# A helical minibinder against chorismate mutase

## The starting interface

The starting design is a 91-residue minibinder directed at a chorismate mutase from Trifolieae.

Target sequence: MAISRRIHYGKFVAEAKFRESPRDYEPLIRAKDRKALLKLLTSKNVEEIVVKRVEKKAMVFGQEVSLDHDVKGNYKVDPAIVSRLYKKWIIPMTKNVELEYLLRRLD

Starting binder: NSADIIIVLAQVLFDEFEEDFREMVKGSSEEVQEFADKAIKGVKKGLKKFVKAIKKNEDDDEKLFKLLMKFIKFLPSSSYKFKKFIKKKNQ

Folding the sequences together gives this model.
Amino acid sequence: MAISRRIHYGKFVAEAKFRESPRDYEPLIRAKDRKALLKLLTSKNVEEIVVKRVEKKAMVFGQEVSLDHDVKGNYKVDPAIVSRLYKKWIIPMTKNVELEYLLRRLD
Amino acid sequence: NSADIIIVLAQVLFDEFEEDFREMVKGSSEEVQEFADKAIKGVKKGLKKFVKAIKKNEDDDEKLFKLLMKFIKFLPSSSYKFKKFIKKKNQ
Repeated sequence: MAISRRIHYGKFVAEAKFRESPRDYEPLIRAKDRKALLKLLTSKNVEEIVVKRVEKKAMVFGQEVSLDHDVKGNYKVDPAIVSRLYKKWIIPMTKNVELEYLLRRLD
Repeated sequence: NSADIIIVLAQVLFDEFEEDFREMVKGSSEEVQEFADKAIKGVKKGLKKFVKAIKKNEDDDEKLFKLLMKFIKFLPSSSYKFKKFIKKKNQ
């Protein structure tokens, strides 16, 4: 039988959040209340910390030589673009994976 | 260019994955840590293949996006399966 690729990073996070506060999640899961579940899954201060950490790492991986003001060709990738893409695409996609996992958790 | 941005994003995602994964298995048995090392090496090989695919398709933004989504889904599948295994061993 083929190894399932449906195990995702978001599923691990969703299970951990559920186990920390099952009484908060169970009624919402049973009610299929997607909006309330997404609210519980969202921590804006944690998300801000992660986006800043992503930007710092992107400075390292995107840098080839230096950040010299006069050498425009030495800056390969703008770290702020990377962190904005993470915030725009990765964070919502991860939360959607968490949500879909929770909706089926009690089945 | 989109290809360079995507490559940097993928490198950051792998670095985040490796750090979280190694912290998760810290203090576990040698068997568990060896399995984690193999899993991390497998994901790193996947990153190298992903970077090659991105470079081959620099001019096709739609394909670049599809490749990125495939890589993002690839990263977490190993960690969840492994986390369940670890929880059983540490009980």

Binder helix 1 lays nonpolar side chains against the target's helices, with acidic residues beside target Arg53 and Lys57. Binder helix 3 meets target Trp89, Ile90 and Met93, as well as Lys11 and Phe12.

Every structure and outcome here is a computational prediction, not a laboratory measurement. Each design is compared with the working design, the best so far, and its replacements, all in the binder, carry forward only if it improves on it.

## The helical faces

The first design combines D4N and S77K. Asp4 grazes target Lys76 and Val77, while Ser77 has no lasting contact. The variant is predicted to bind about as strongly as the working design. The pose shifts, but both positions remain peripheral, which probably explains the tolerance.

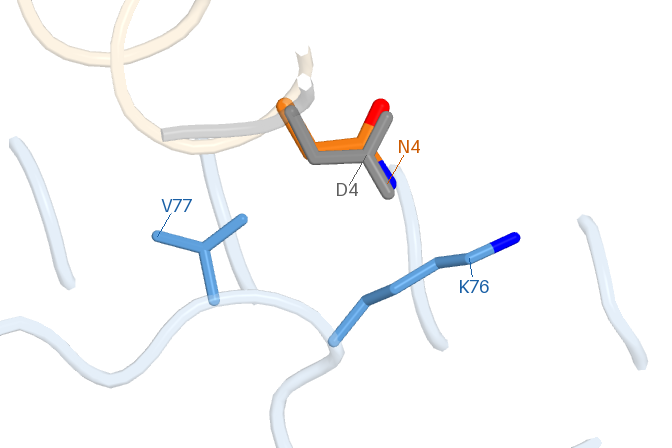
D4N beside target Lys76 and Val77, with the old side chain gray, the new one orange and target residues blue. Each close-up shows one of several predicted models, with close polar atoms joined by dashes; the text follows the consensus of the predictions, so the two can differ.

V12Y and Y80L replace a valine nestled among target Val54, Lys57, Ala58 and Phe61, and a tyrosine resting against target Lys11. Predicted affinity falls sharply. No reliable pose emerges; tyrosine may be too large for the valine's site, although Y80L could contribute.

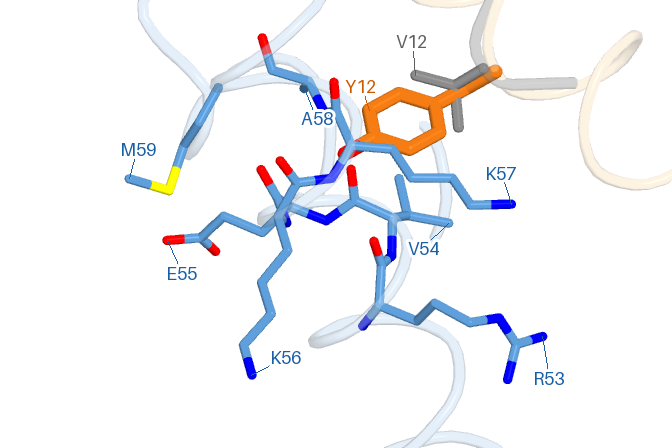
V12Y laid onto the earlier pose, near target Val54, Lys57 and Ala58.

I72V shortens a side chain touching target Ile90 and Met93. The replacement is expected to make little difference to affinity. Valine keeps both partners, so the missing carbon appears dispensable.

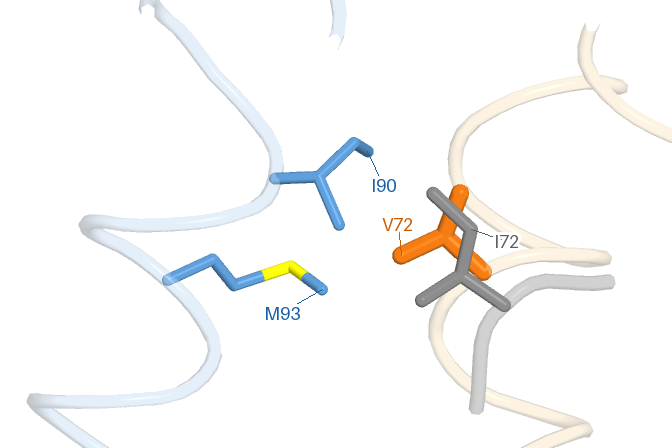
I72V with target Ile90 and Met93.

V8G, E16D and E19S come together. Val8 contacts target Ala58, Phe61, Val77 and Val82; Glu16 forms salt bridges with target Arg53 and Lys57, and Glu19 with that same lysine. The modelled interaction weakens greatly. The binder cannot be placed with confidence. Glycine removes nonpolar surface and favors helices poorly, aspartate shortens the acid's reach, and serine loses the charge; any of these could matter.

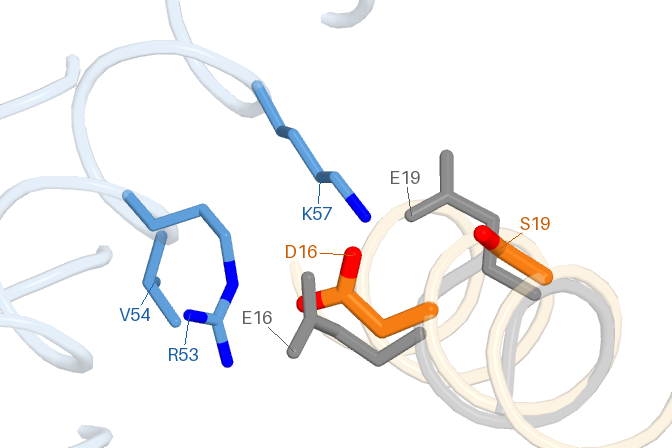
E16D and E19S laid onto the earlier pose, near target Arg53, Val54 and Lys57.

The next design carries V12L, I72Y and K73Q, changing the nestled valine, the isoleucine beside target Ile90 and Met93, and a lysine without stable contacts. The likely result is a large loss of affinity. Leu12 keeps the valine's partners and Gln73 stays free. Tyr72 trades target Ile90 for His8 and a hydrogen bond to Thr94. Despite some new contacts elsewhere, binder Ile5 loses target Ile81 and binder Leu13 loses target Tyr86, suggesting that added bulk unsettles the fit.

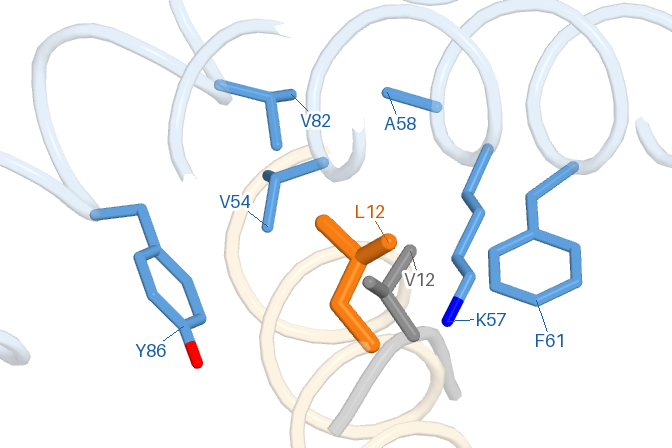
V12L among target Val54, Lys57, Ala58 and Phe61.

V12Q and S77Y alter the valine against target Val54 and Ala58, along with the unengaged serine. This variant is computed to bind far less strongly than the working design. Its placement is uncertain. Glutamine would bring a polar amide into largely nonpolar surroundings and, like tyrosine and leucine, is larger than valine, though none of these is tested alone.

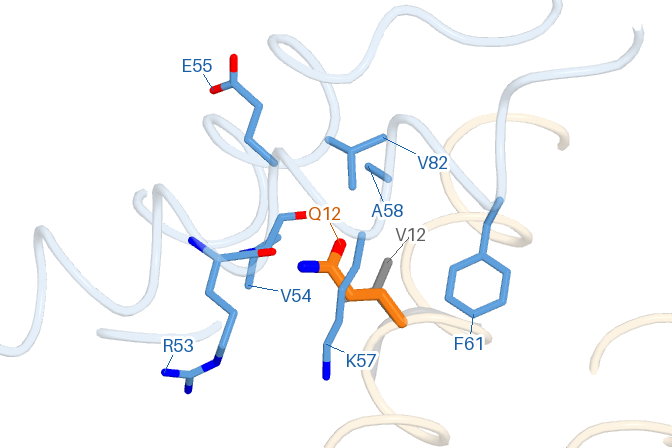
V12Q laid onto the earlier pose, near target Val54, Lys57, Ala58 and Phe61.

E16R and K73R replace the glutamate paired with target Arg53 and Lys57, and the free lysine. Affinity is expected to drop steeply. There is no dependable pose, but repulsion between Arg16 and those basic target residues is a plausible cause.

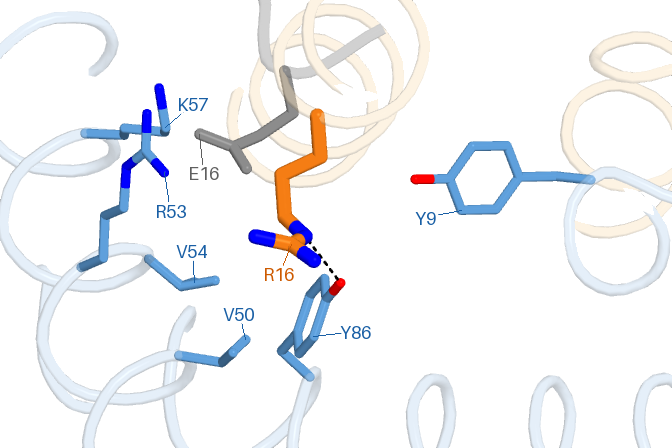
E16R near target Arg53 and Lys57.

Q11W enlarges a residue lying against target Phe61. The prediction is essentially unchanged affinity. The pose shifts and tryptophan keeps the same partner, so its large ring apparently finds little extra to grip.

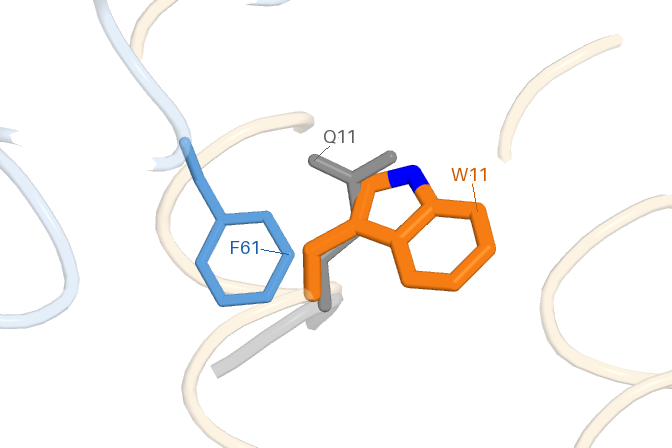
Q11W with target Phe61.

V8Q and L9Q change neighbors that together cover target Ala58, Phe61, Val77, Val82 and Tyr86. The predicted interaction becomes much weaker. No trustworthy arrangement is found, consistent with the cost of burying amides against a mostly nonpolar surface.

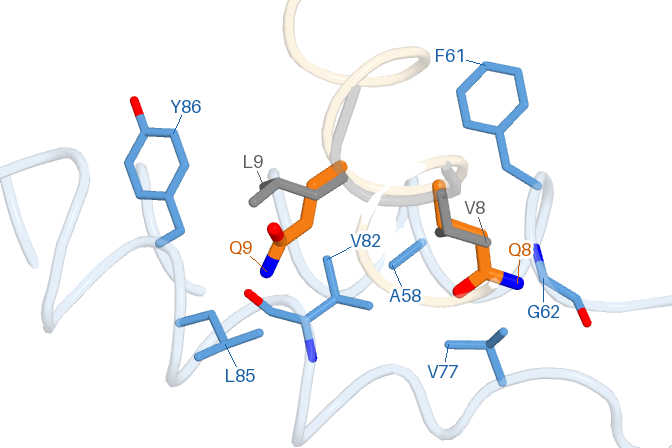
V8Q and L9Q laid onto the earlier pose, near target Phe61, Val82 and Tyr86.

## Around the target's N-terminal loop and the adjoining helix

K55R and P76F replace a helix 2 lysine with no stable target contact and a helix 3 proline that brushes the target loop from Ile7 to Gly10. A gain in affinity is predicted, and this becomes the working design. In a shifted pose, Phe76 lies against target Met93, Thr94 and Val97, while binder Glu16 gains target Arg6 and His8. Arg55 remains unengaged. Adding a nonpolar ring and removing a proline from a helix offer the likelier explanation, although the two replacements are not separated.

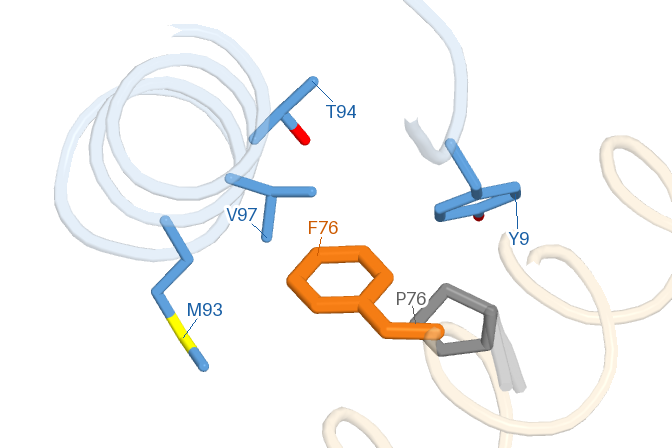
P76F with target Tyr9, Met93, Thr94 and Val97, the old binder laid onto the new pose.

M24F changes a methionine that initially touched target Phe12 but now has no consistent partner. The variant is modelled to bind more strongly, and it is carried forward. Phe24 makes no lasting contact either. Binder Tyr80 gains target Phe12, while binder Glu16, Glu19 and Asp20 lose salt bridges to target Arg6. These contacts do not readily explain the improvement.

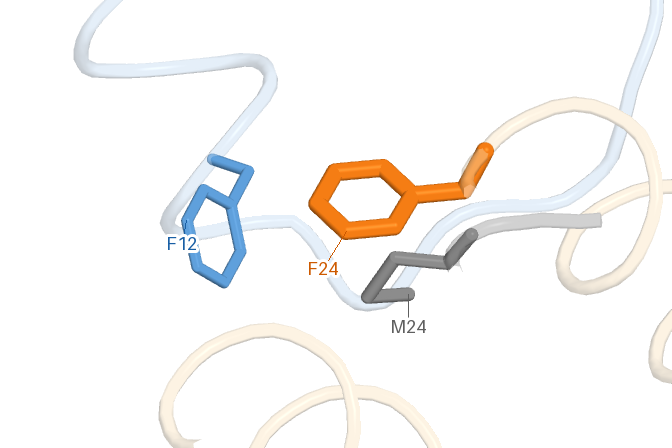
M24F near target Phe12.

E16S, S79F and K83I replace the glutamate bridging target Arg53 and Lys57, a serine against target Tyr9, and a lysine against target Phe12. Computed affinity decreases markedly. Phe79 touches target Tyr9 and Phe12, and Ile83 retains Phe12, but Ser16 offers only a hydrogen bond to target Lys57. Binder Phe76 also loses target Met93. The missing salt bridges may outweigh the new contacts, fitting the earlier losses in designs lacking Glu16.

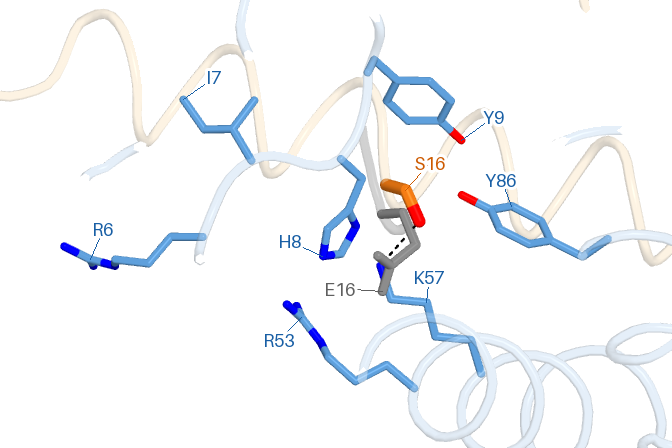
E16S near target Arg53, Lys57 and the loop from Arg6 to Tyr9.

L13A, D20E and Y80K are combined next. Leu13 contacts target Tyr86 and Ile90, Asp20 touches target Arg6 and hydrogen-bonds to His8, and Tyr80 meets target Lys11 and Phe12. The forecast is a loss of affinity. Glu20 adds hydrogen bonds to the target loop's backbone and a salt bridge to Arg53. However, Ala13 keeps only a backbone hydrogen bond, to target Tyr9, and Lys80 scarcely reaches target Lys11. The polar gains probably fail to repay the lost packing.

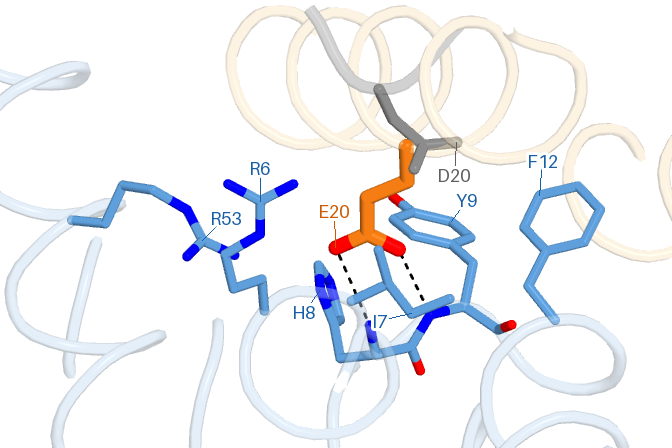
D20E with target Ile7, His8, Tyr9 and Arg53.

S79E alone replaces the serine beside target Tyr9. The predicted interaction stays about the same. Glutamate keeps that partner without finding a charged one, and binder Phe24 now touches target Phe12, with no evident benefit.

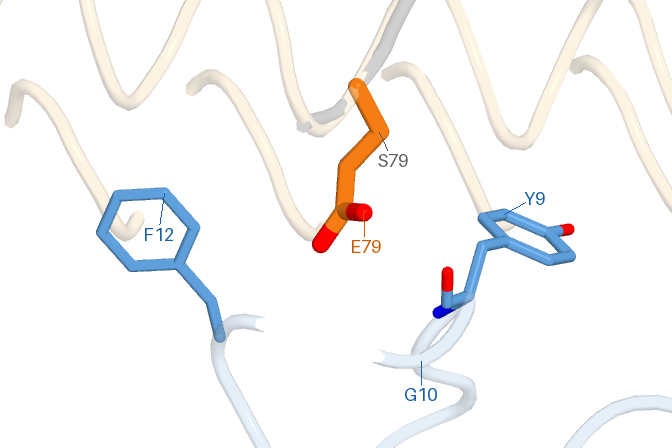
S79E near target Tyr9, Gly10 and Phe12.

Another design joins S79E with I7M and K83L. Ser79 touches target Tyr9, Ile7 skims target Val65, and Lys83 rests against target Phe12. Higher affinity is expected, making this the working design. Glu79 now runs along target Tyr9 through Phe12 and hydrogen-bonds to the Lys11 backbone. Leu83 contacts target Lys11, Phe12, Glu15 and Tyr101, while Met7 has no regular partner. Since S79E alone changes little, the gain seems to need at least one companion, plausibly leucine, which adds nonpolar surface and removes a positive charge near target Lys11.

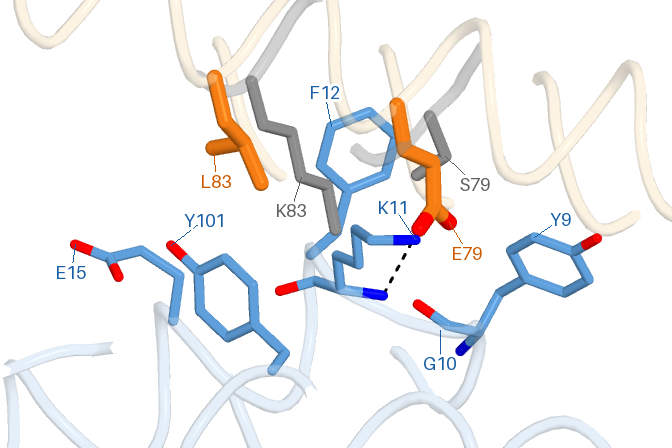
S79E and K83L with target Tyr9 through Phe12, Glu15 and Tyr101, the old binder laid onto the new pose.

F24Y, L83T and K87E replace a phenylalanine now against target Phe12 and Glu15, the leucine just introduced beside them, and a lysine grazing target Asp107. The variant is predicted to bind less strongly than the working design. Glu87 gains a salt bridge to target Lys11, but Tyr24 keeps only target Phe12 and Thr83 only target Lys11. Reduced nonpolar coverage is a reasonable explanation.

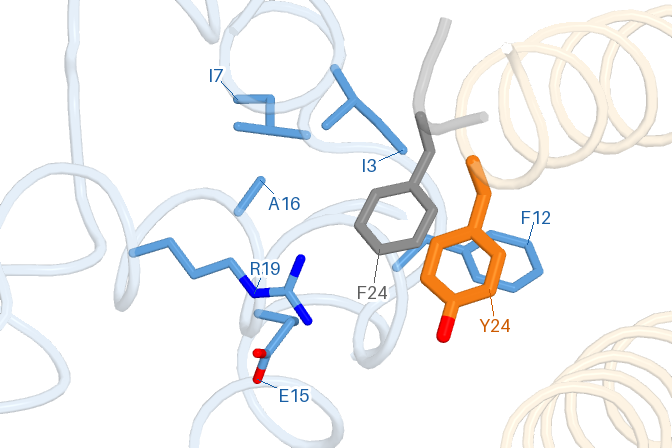
F24Y near target Phe12, Glu15 and Arg19.

## What the target asks of a binder

The best design carries I7M, M24F, K55R, P76F, S79E and K83L. It has a confidently modelled interface and is predicted to bind far better than the start.

Final binder: NSADIIMVLAQVLFDEFEEDFREFVKGSSEEVQEFADKAIKGVKKGLKKFVKAIRKNEDDDEKLFKLLMKFIKFLFSSEYKFLKFIKKKNQ

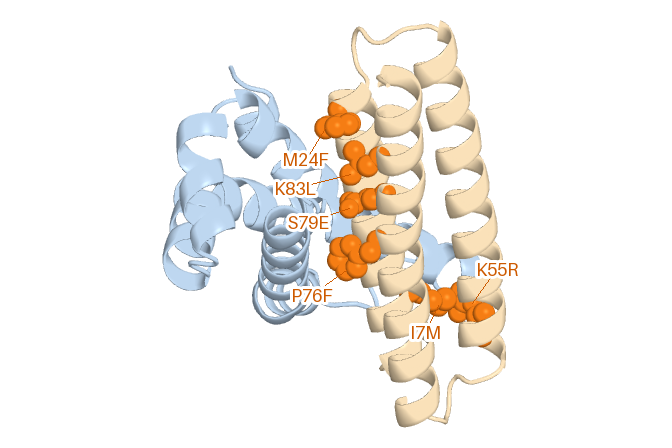
The final complex, with the target pale blue, the binder pale orange and side chains that differ from the start as orange spheres.

Most replacements are tested in groups, so individual preferences remain inferences. The predictions favor aliphatic residues at binder positions 8, 9, 12 and 13, covering target Val54, Ala58, Phe61, Val82 and Tyr86, with position 12 kept small. They favor glutamate at 16, facing target Arg53 and Lys57, flanked by Asp15 and Glu19.

On binder helix 3, they favor isoleucine or valine at 72 and phenylalanine at 76, against the target surface around Met93. Near target Lys11 and Phe12, the preferred combination is Phe24, Glu79, Tyr80 and Leu83. Binder positions 4 and 11 appear more permissive.

The changes to avoid, on these predictions, are polar or oversized residues in the nonpolar center, shortening or reversing the acid at 16, and giving up nonpolar packing for an extra salt bridge.